Mutating a minibinder against ribosomal protein bS6

A tryptophan on a β-strand is the landmark of this site on small ribosomal subunit protein bS6. It shares the sheet with valine, isoleucine and leucine side chains and with charged residues of both signs.

Target sequence: MNQYETVFILTPVLSDVQMKEAVEKFKGILQAEGAEIINEENWGLKKLAYPIQKKSTGFYQLVEFNADPTVIDKLELNFRRDERVIRFLTFKMDKYAAEYAAKRRSVKSNKKED

Starting minibinder, 87 residues: GVEVREDEDYVNAVNEKGLTVDILAFFDEDGELVLLAWVTKDGEEDTIGVRYEPTEEEAIEALKERLEEYDPEVAEKAAEAVREVLQ

Structure prediction before any mutation:
Amino acid sequence: MNQYETVFILTPVLSDVQMKEAVEKFKGILQAEGAEIINEENWGLKKLAYPIQKKSTGFYQLVEFNADPTVIDKLELNFRRDERVIRFLTFKMDKYAAEYAAKRRSVKSNKKED
Amino acid sequence: GVEVREDEDYVNAVNEKGLTVDILAFFDEDGELVLLAWVTKDGEEDTIGVRYEPTEEEAIEALKERLEEYDPEVAEKAAEAVREVLQ
């Protein structure tokens, strides 16, 4: 069981509803394979300097999760097979990064309660 | 040599040997720097993620060190371009 972050970029031709459905699909794949979702961040619509699949913008989504390494292969296979996903990147968090991320989430939670 | 292009929070670096590096350099909603890189050579893609470094300079240096494994000139020029897009 390792801690990972995945960033994926969705085609800008999706409606807000379709975008949310795509995000829920990948979260569902993670959960079905035994992953624990820790955090998600919607980075929104961003420009691309060079077209990817003839697109000049995309929706950026981050998901942070705990999973067995074999889950990553299944997640990325699903990204590659999904026409809505323009690009993706998954990286394993080392101990320092994981501890820092947890501290940052704790600070955010305390701020919201104020 | 190495050709570098920049637009907003995006850097692309290409050398004459078919190496392509695409970098997104931006700040997340908490103000922390995020560097995401895709390195392509001969139809194969590798990925680099740099997040949670103490300073912007340390994050850029971490990315540069990983890119040096592919091409030191690309790494140097890409890092400089990232600094410029973050200004």

All structures and outcomes here were computed, and none was measured in an assay. Mutations were made in the binder, and each variant was compared with the parent sequence, the best design at that point.

Variant 1, T20R with V34I, was predicted to bind more weakly and was dropped. Binder Thr20 had no steady partner, while Val34 in strand 4 rested on target Trp43. The variant could not be placed reliably, leaving the cause open.

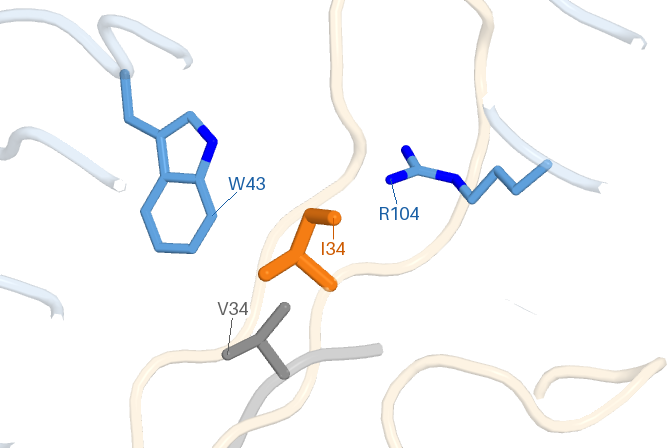
V34I beside target Trp43 and Arg104, with the old side chain gray, the new one orange and target residues blue. In every panel, a dashed line is a polar contact in that particular model; some don't hold up in repeat predictions, and the text doesn't count them.

Variant 2, L24E with E32D, left predicted binding about the same and was not kept. In strand 3, binder Glu24 hydrogen-bonded to target Tyr60, where leucine had packed, and met target Ala49. The shorter Asp32 retained the hydrogen bond to target Tyr100 and traded packing for a salt bridge with target Arg104.

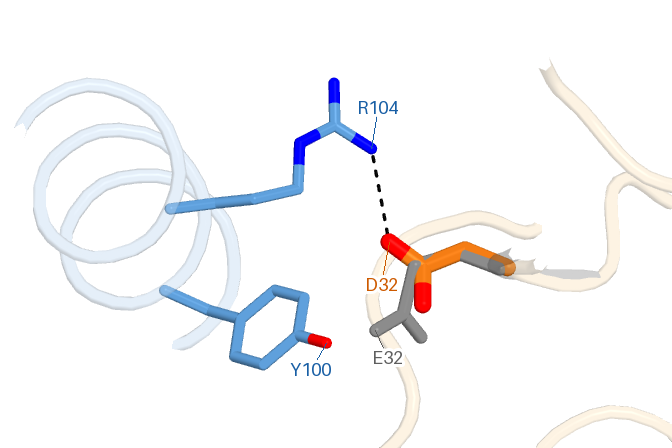
E32D with target Tyr100 and Arg104.

Variant 3, D28I, was predicted to bind worse and was discarded. Binder Asp28 had formed a salt bridge with target Arg104 while lying near the like charge of target Glu41. A bulky, branched side chain may fit poorly there, though no dependable complex emerged to show it.

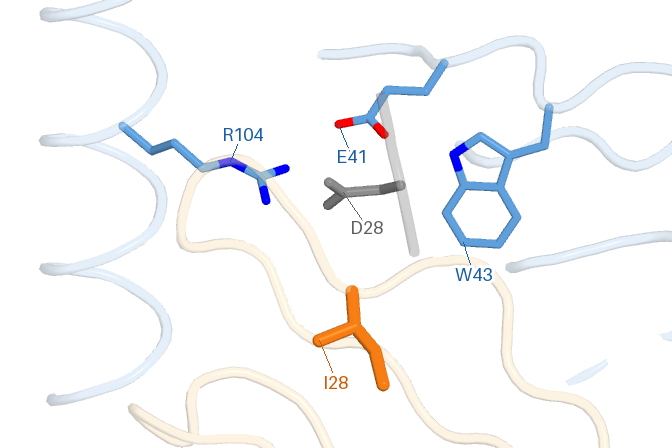
D28I laid onto the earlier pose, with target Glu41, Trp43 and Arg104.

Variant 4, L24Q with E53L, made little difference to predicted binding, so the parent sequence stayed. Binder Gln24 exchanged packing on target Tyr60 for a hydrogen bond, and Leu53, at a previously unengaged loop position, only grazed target Tyr96.

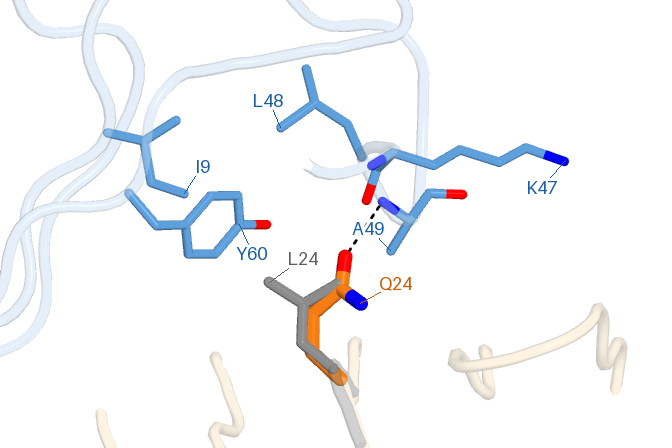
L24Q among target Ile9, Lys47, Leu48, Ala49 and Tyr60.

With W38R and T40Y, variant 5 was predicted to bind more weakly and was set aside. Binder Trp38 in strand 4 had covered target Ile9, Arg87 and Leu89 and hydrogen-bonded to the Phe88 backbone, whereas binder Thr40 had no lasting contact. The new pose was uncertain. Swapping a broad ring for a positive charge beside an arginine was a plausible cost, but neither mutation was isolated.

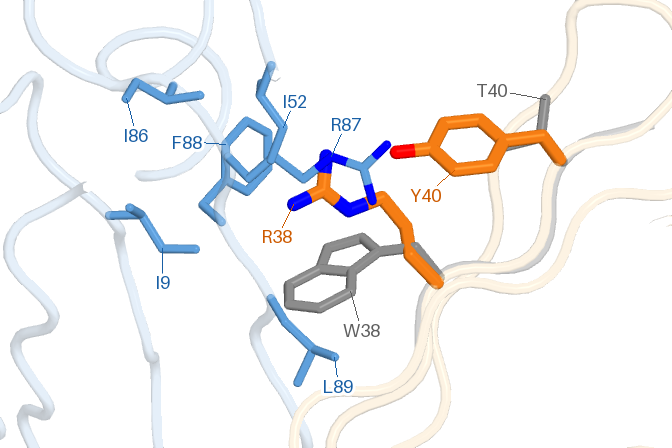
W38R and T40Y laid onto the earlier pose, near target Ile9, Arg87, Phe88 and Leu89.

Variant 6 combined L24E, Y52M and E53P and was predicted to bind about as well as the parent sequence, which remained. Binder Glu24 hydrogen-bonded to target Tyr60 and the Ala49 backbone. Binder Tyr52, in a loop, had touched target Glu5, Met93 and the stretch from Ala97 to Arg104. Methionine lay against target Phe91 instead, and binder Pro53 met target Tyr100. Gains and losses may have cancelled.

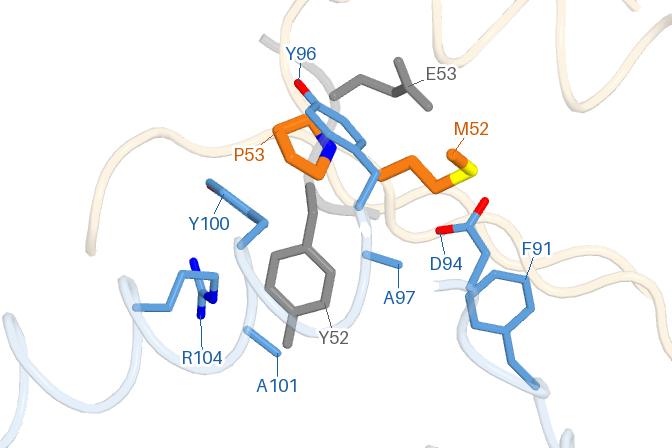
Y52M and E53P with target Phe91, Ala97, Tyr100 and Arg104.

For variant 7, L24Y with E32G, predicted binding was essentially unchanged, and neither mutation was retained. The larger binder Tyr24 left target Tyr60 for Leu48, Lys55 and Ser56. Glycine gave up the contacts with target Tyr100 and Arg104, suggesting that these were dispensable or compensated.

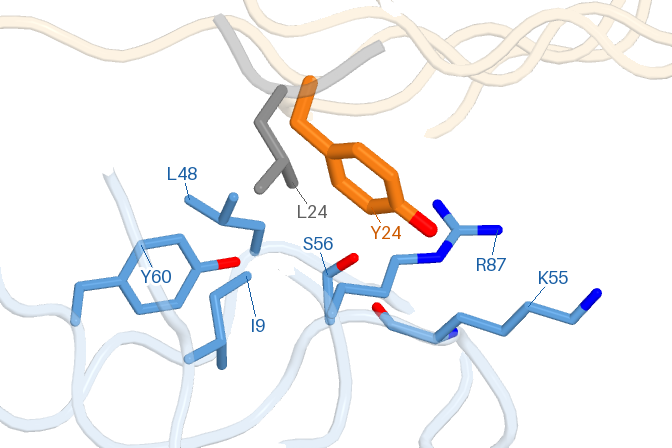
L24Y with target Leu48, Lys55, Ser56 and Tyr60.

Variant 8 carried L36Y alone, was predicted to bind worse and was dropped. Binder Leu36 in strand 4 had nestled against target Val7 and Leu89. Tyrosine is probably too large or polar for that aliphatic patch, although its placement was unresolved.

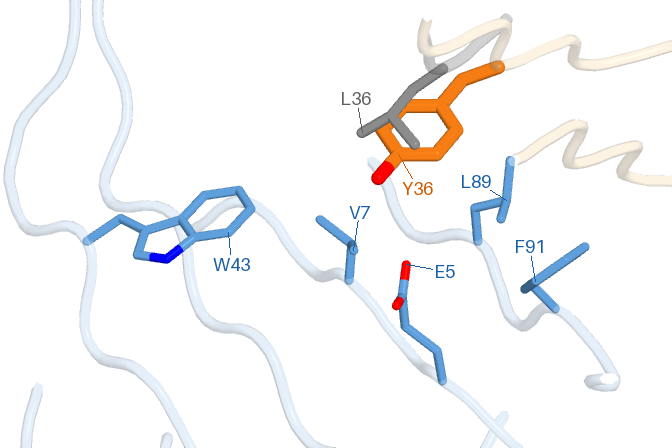
L36Y with target Glu5, Val7, Trp43, Leu89 and Phe91.

Variant 9, with T20R, L24E and F26H in strand 3, was predicted to bind more tightly and became the parent sequence. Binder Glu24 packed against target Tyr60 as leucine had, while adding hydrogen bonds to it and to the target Ala49 backbone. His26 preserved the phenylalanine's contacts with target Trp43 and Lys46 and also reached Tyr60. Arg20 merely brushed target Tyr50, and binder Asp22 lost its salt bridge to target Arg87. Since L24E had also appeared in neutral variants, the gain could be assigned only to the combination.

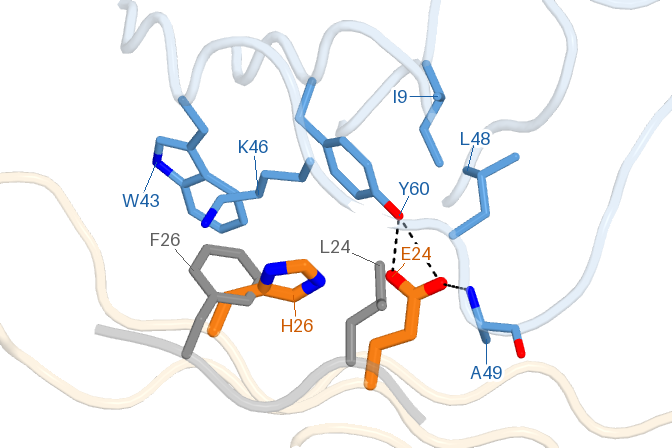
L24E and F26H with target Trp43, Lys46, Ala49 and Tyr60.

Y10S and E32D gave variant 10, which was predicted to bind better, and both were carried forward. Binder Ser10 in strand 2 touched target Ala49 as tyrosine had. Asp32 kept only the salt bridge to target Arg104, letting go of Tyr100. Elsewhere, binder Asp22 regained target Arg87, which may have helped, since the local contacts did not explain the result.

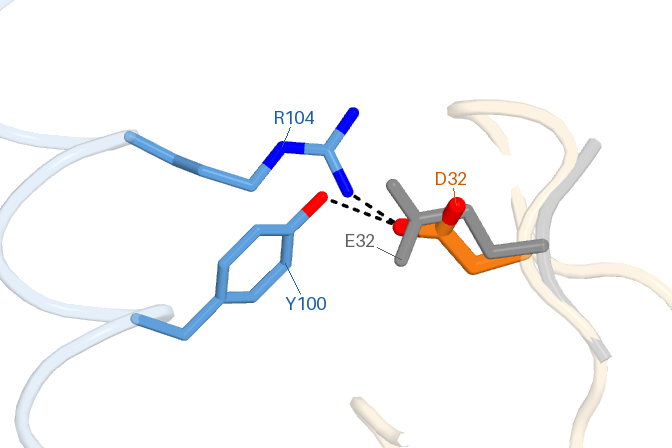
E32D beside target Tyr100 and Arg104.

Variant 11, W38Y, was predicted to bind far more weakly and was rejected. Tyrosine held on to target Leu89 but lost Ile9, Arg87 and Phe88, including the backbone hydrogen bond, and binder Asp22 lost its salt bridge too. This single mutation suggested that an aromatic ring was not enough, and that the indole's breadth and NH donor suited the site.

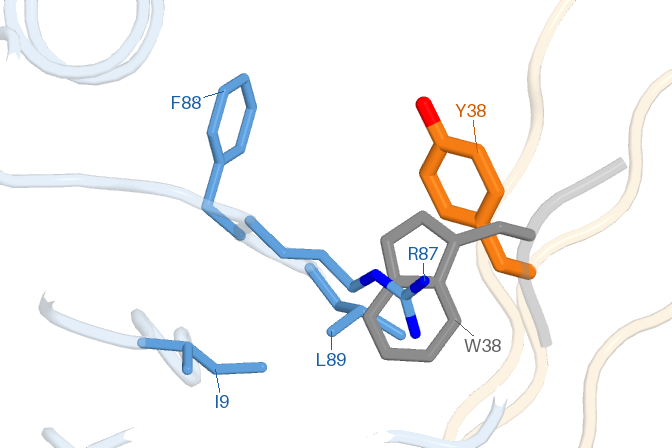
W38Y with target Ile9, Arg87, Phe88 and Leu89.

In variant 12, D28P, L36V and T47V were predicted to make binding much worse, and none was kept. No trustworthy pose resulted, and each mutation had a possible cost. Proline could disrupt binder strand 3 near target Trp43, Val36 might fall short of target Val7 and Leu89, and Val47 in strand 5 lacked a hydroxyl where threonine had hydrogen-bonded to the target Thr90 backbone.

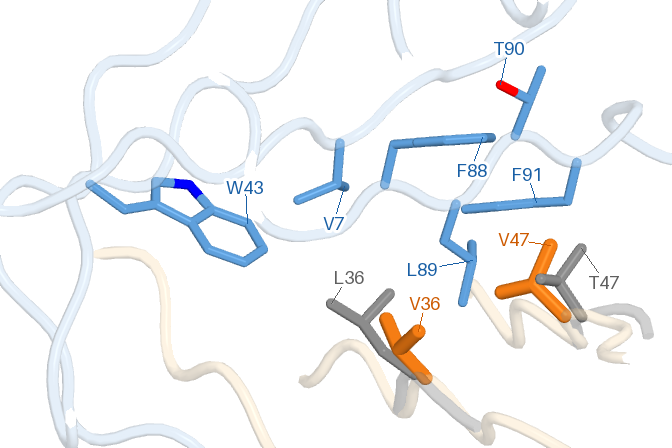
T47V and L36V laid onto the earlier pose, with target Val7, Leu89 and Thr90.

Variant 13, E24W with W38N, was predicted to bind far worse, leaving the parent sequence in place. It removed both the glutamate bonded to target Ala49 and Tyr60 and the tryptophan lying over target Ile9 and Leu89. Either loss could have mattered, and the new side chains could not be located with confidence.

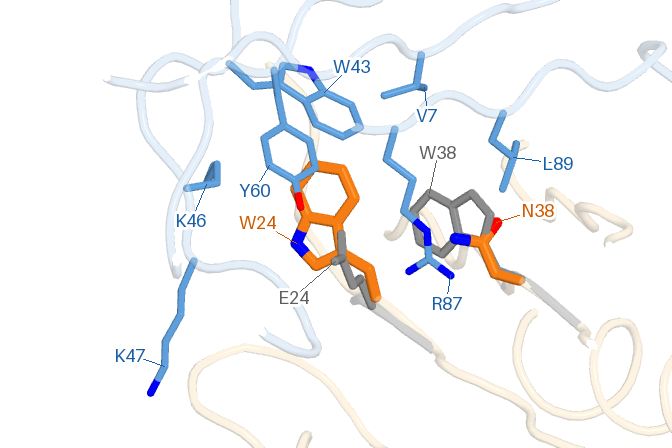
E24W and W38N laid onto the earlier pose, with target Trp43, Tyr60, Arg87 and Leu89.

Variant 14, T40I, was predicted to bind more tightly and was adopted. Isoleucine just reached target Arg87, where threonine had made no steady contact. Binder Asn12 gained a hydrogen bond to the target Ala49 backbone, while binder Glu29 and Asp30 lost links to target Asn42 and Arg104, respectively. Isoleucine may have steadied strand 4, but the contacts offered no clear explanation.

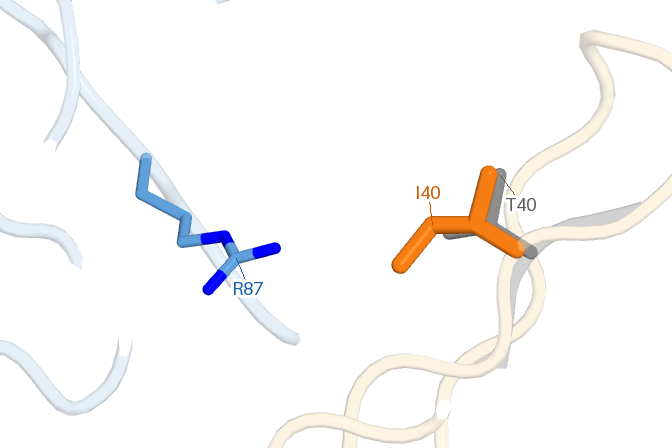
T40I beside target Arg87.

Variant 16 paired D28A with Y52M and, predicted to bind better, is best read against the intervening variant 15, so that comparison with the T40I parent sequence comes first. Variant 15, R5I with W38D, was predicted to bind much more weakly and was dropped. Binder Arg5 in strand 1 had only skimmed target Ala49, so replacing Trp38 with a small acid over a largely nonpolar patch was the likelier cause. The modelled complex was too uncertain to confirm this.

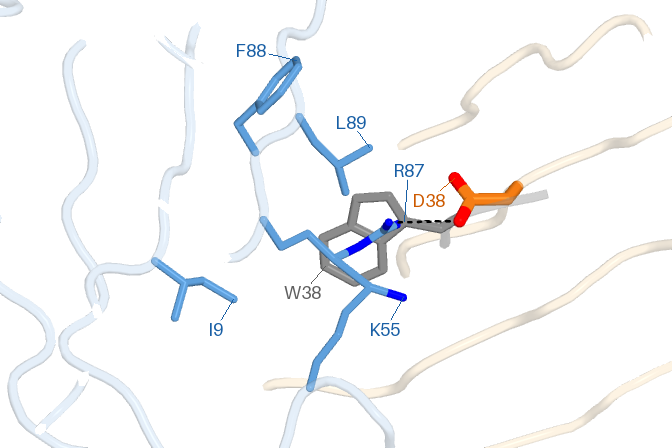
W38D with target Ile9, Arg87, Phe88 and Leu89.

With D28A and Y52M, variant 16 was predicted to bind better and became the parent sequence. Binder Ala28 lightly touched target Glu41 and Trp43, removing a negative charge from beside the glutamate. Met52 made no stable contact, giving up the tyrosine's packing on target Met93, Ala97, Tyr100 and Ala101. Relief of repulsion may have outweighed that loss, but the mutations were not tested separately.

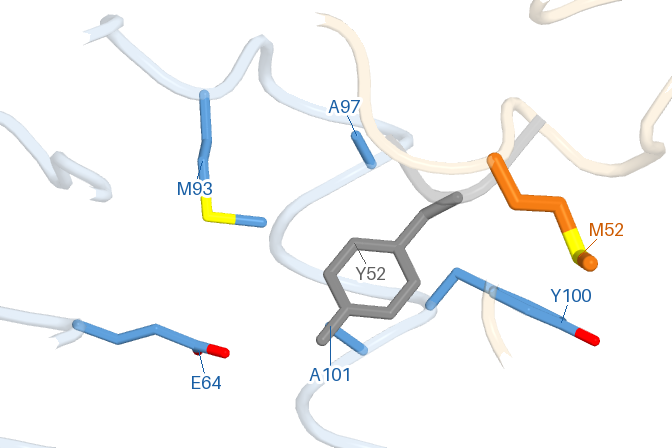
Y52M with target Glu64, Met93, Ala97, Tyr100 and Ala101.

Variant 17, with N12V, V34I and E53P, was predicted to bind far more weakly and was not kept. Binder Asn12 had hydrogen-bonded to the target Ala49 backbone, Val34 had sat against target Trp43 and Phe91, and Glu53 had scarcely reached the target. As in variant 1, which shared V34I, no reliable pose was found, hinting at limited room beside Trp43 without proving it.

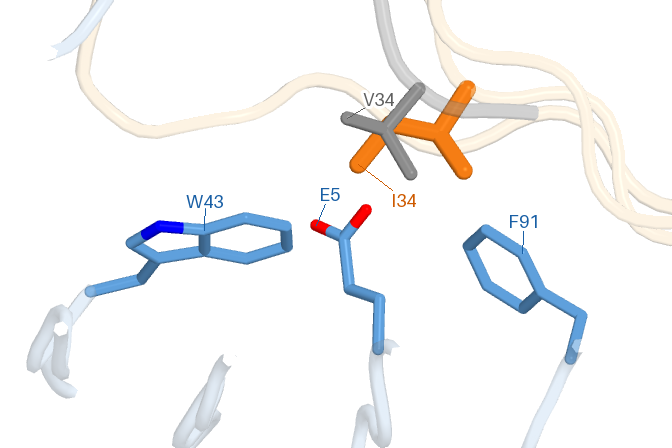
V34I with target Glu5, Trp43 and Phe91.

The best design was variant 16, predicted to bind far better than the start and modelled with a confident interface. It carried Y10S, T20R, L24E, F26H, D28A, E32D, T40I and Y52M.

Final sequence: GVEVREDEDSVNAVNEKGLRVDIEAHFAEDGDLVLLAWVIKDGEEDTIGVRMEPTEEEAIEALKERLEEYDPEVAEKAAEAVREVLQ

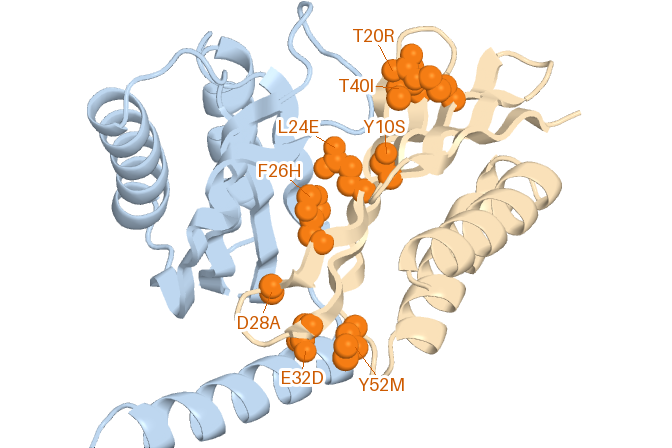
The final complex, with the target pale blue, the binder pale orange and side chains that differ from the start as orange spheres.

The predictions favored a nonpolar core on binder strand 4: tryptophan at 38 to cover target Ile9, Arg87 and Leu89 and bond to the Phe88 backbone, leucine at 36 against target Val7 and Leu89, and probably a compact valine at 34 against target Trp43 and Phe91. Isoleucine was preferred to threonine at 40.

Around that core, the favored combination placed binder Glu24 and His26 against target Tyr60, offered hydrogen bonds to the target Ala49 backbone, and put a small neutral residue at 28 beside target Glu41. Binder Asp22 and Glu45 paired with target Arg87, and binder Arg51 with target Glu5 and Glu64. Binder positions 24, 32 and 52 tolerated varied side chains. The predictions argued against replacing Trp38 or putting tyrosine at 36 or isoleucine at 28, and less certainly against proline at 28 or isoleucine at 34.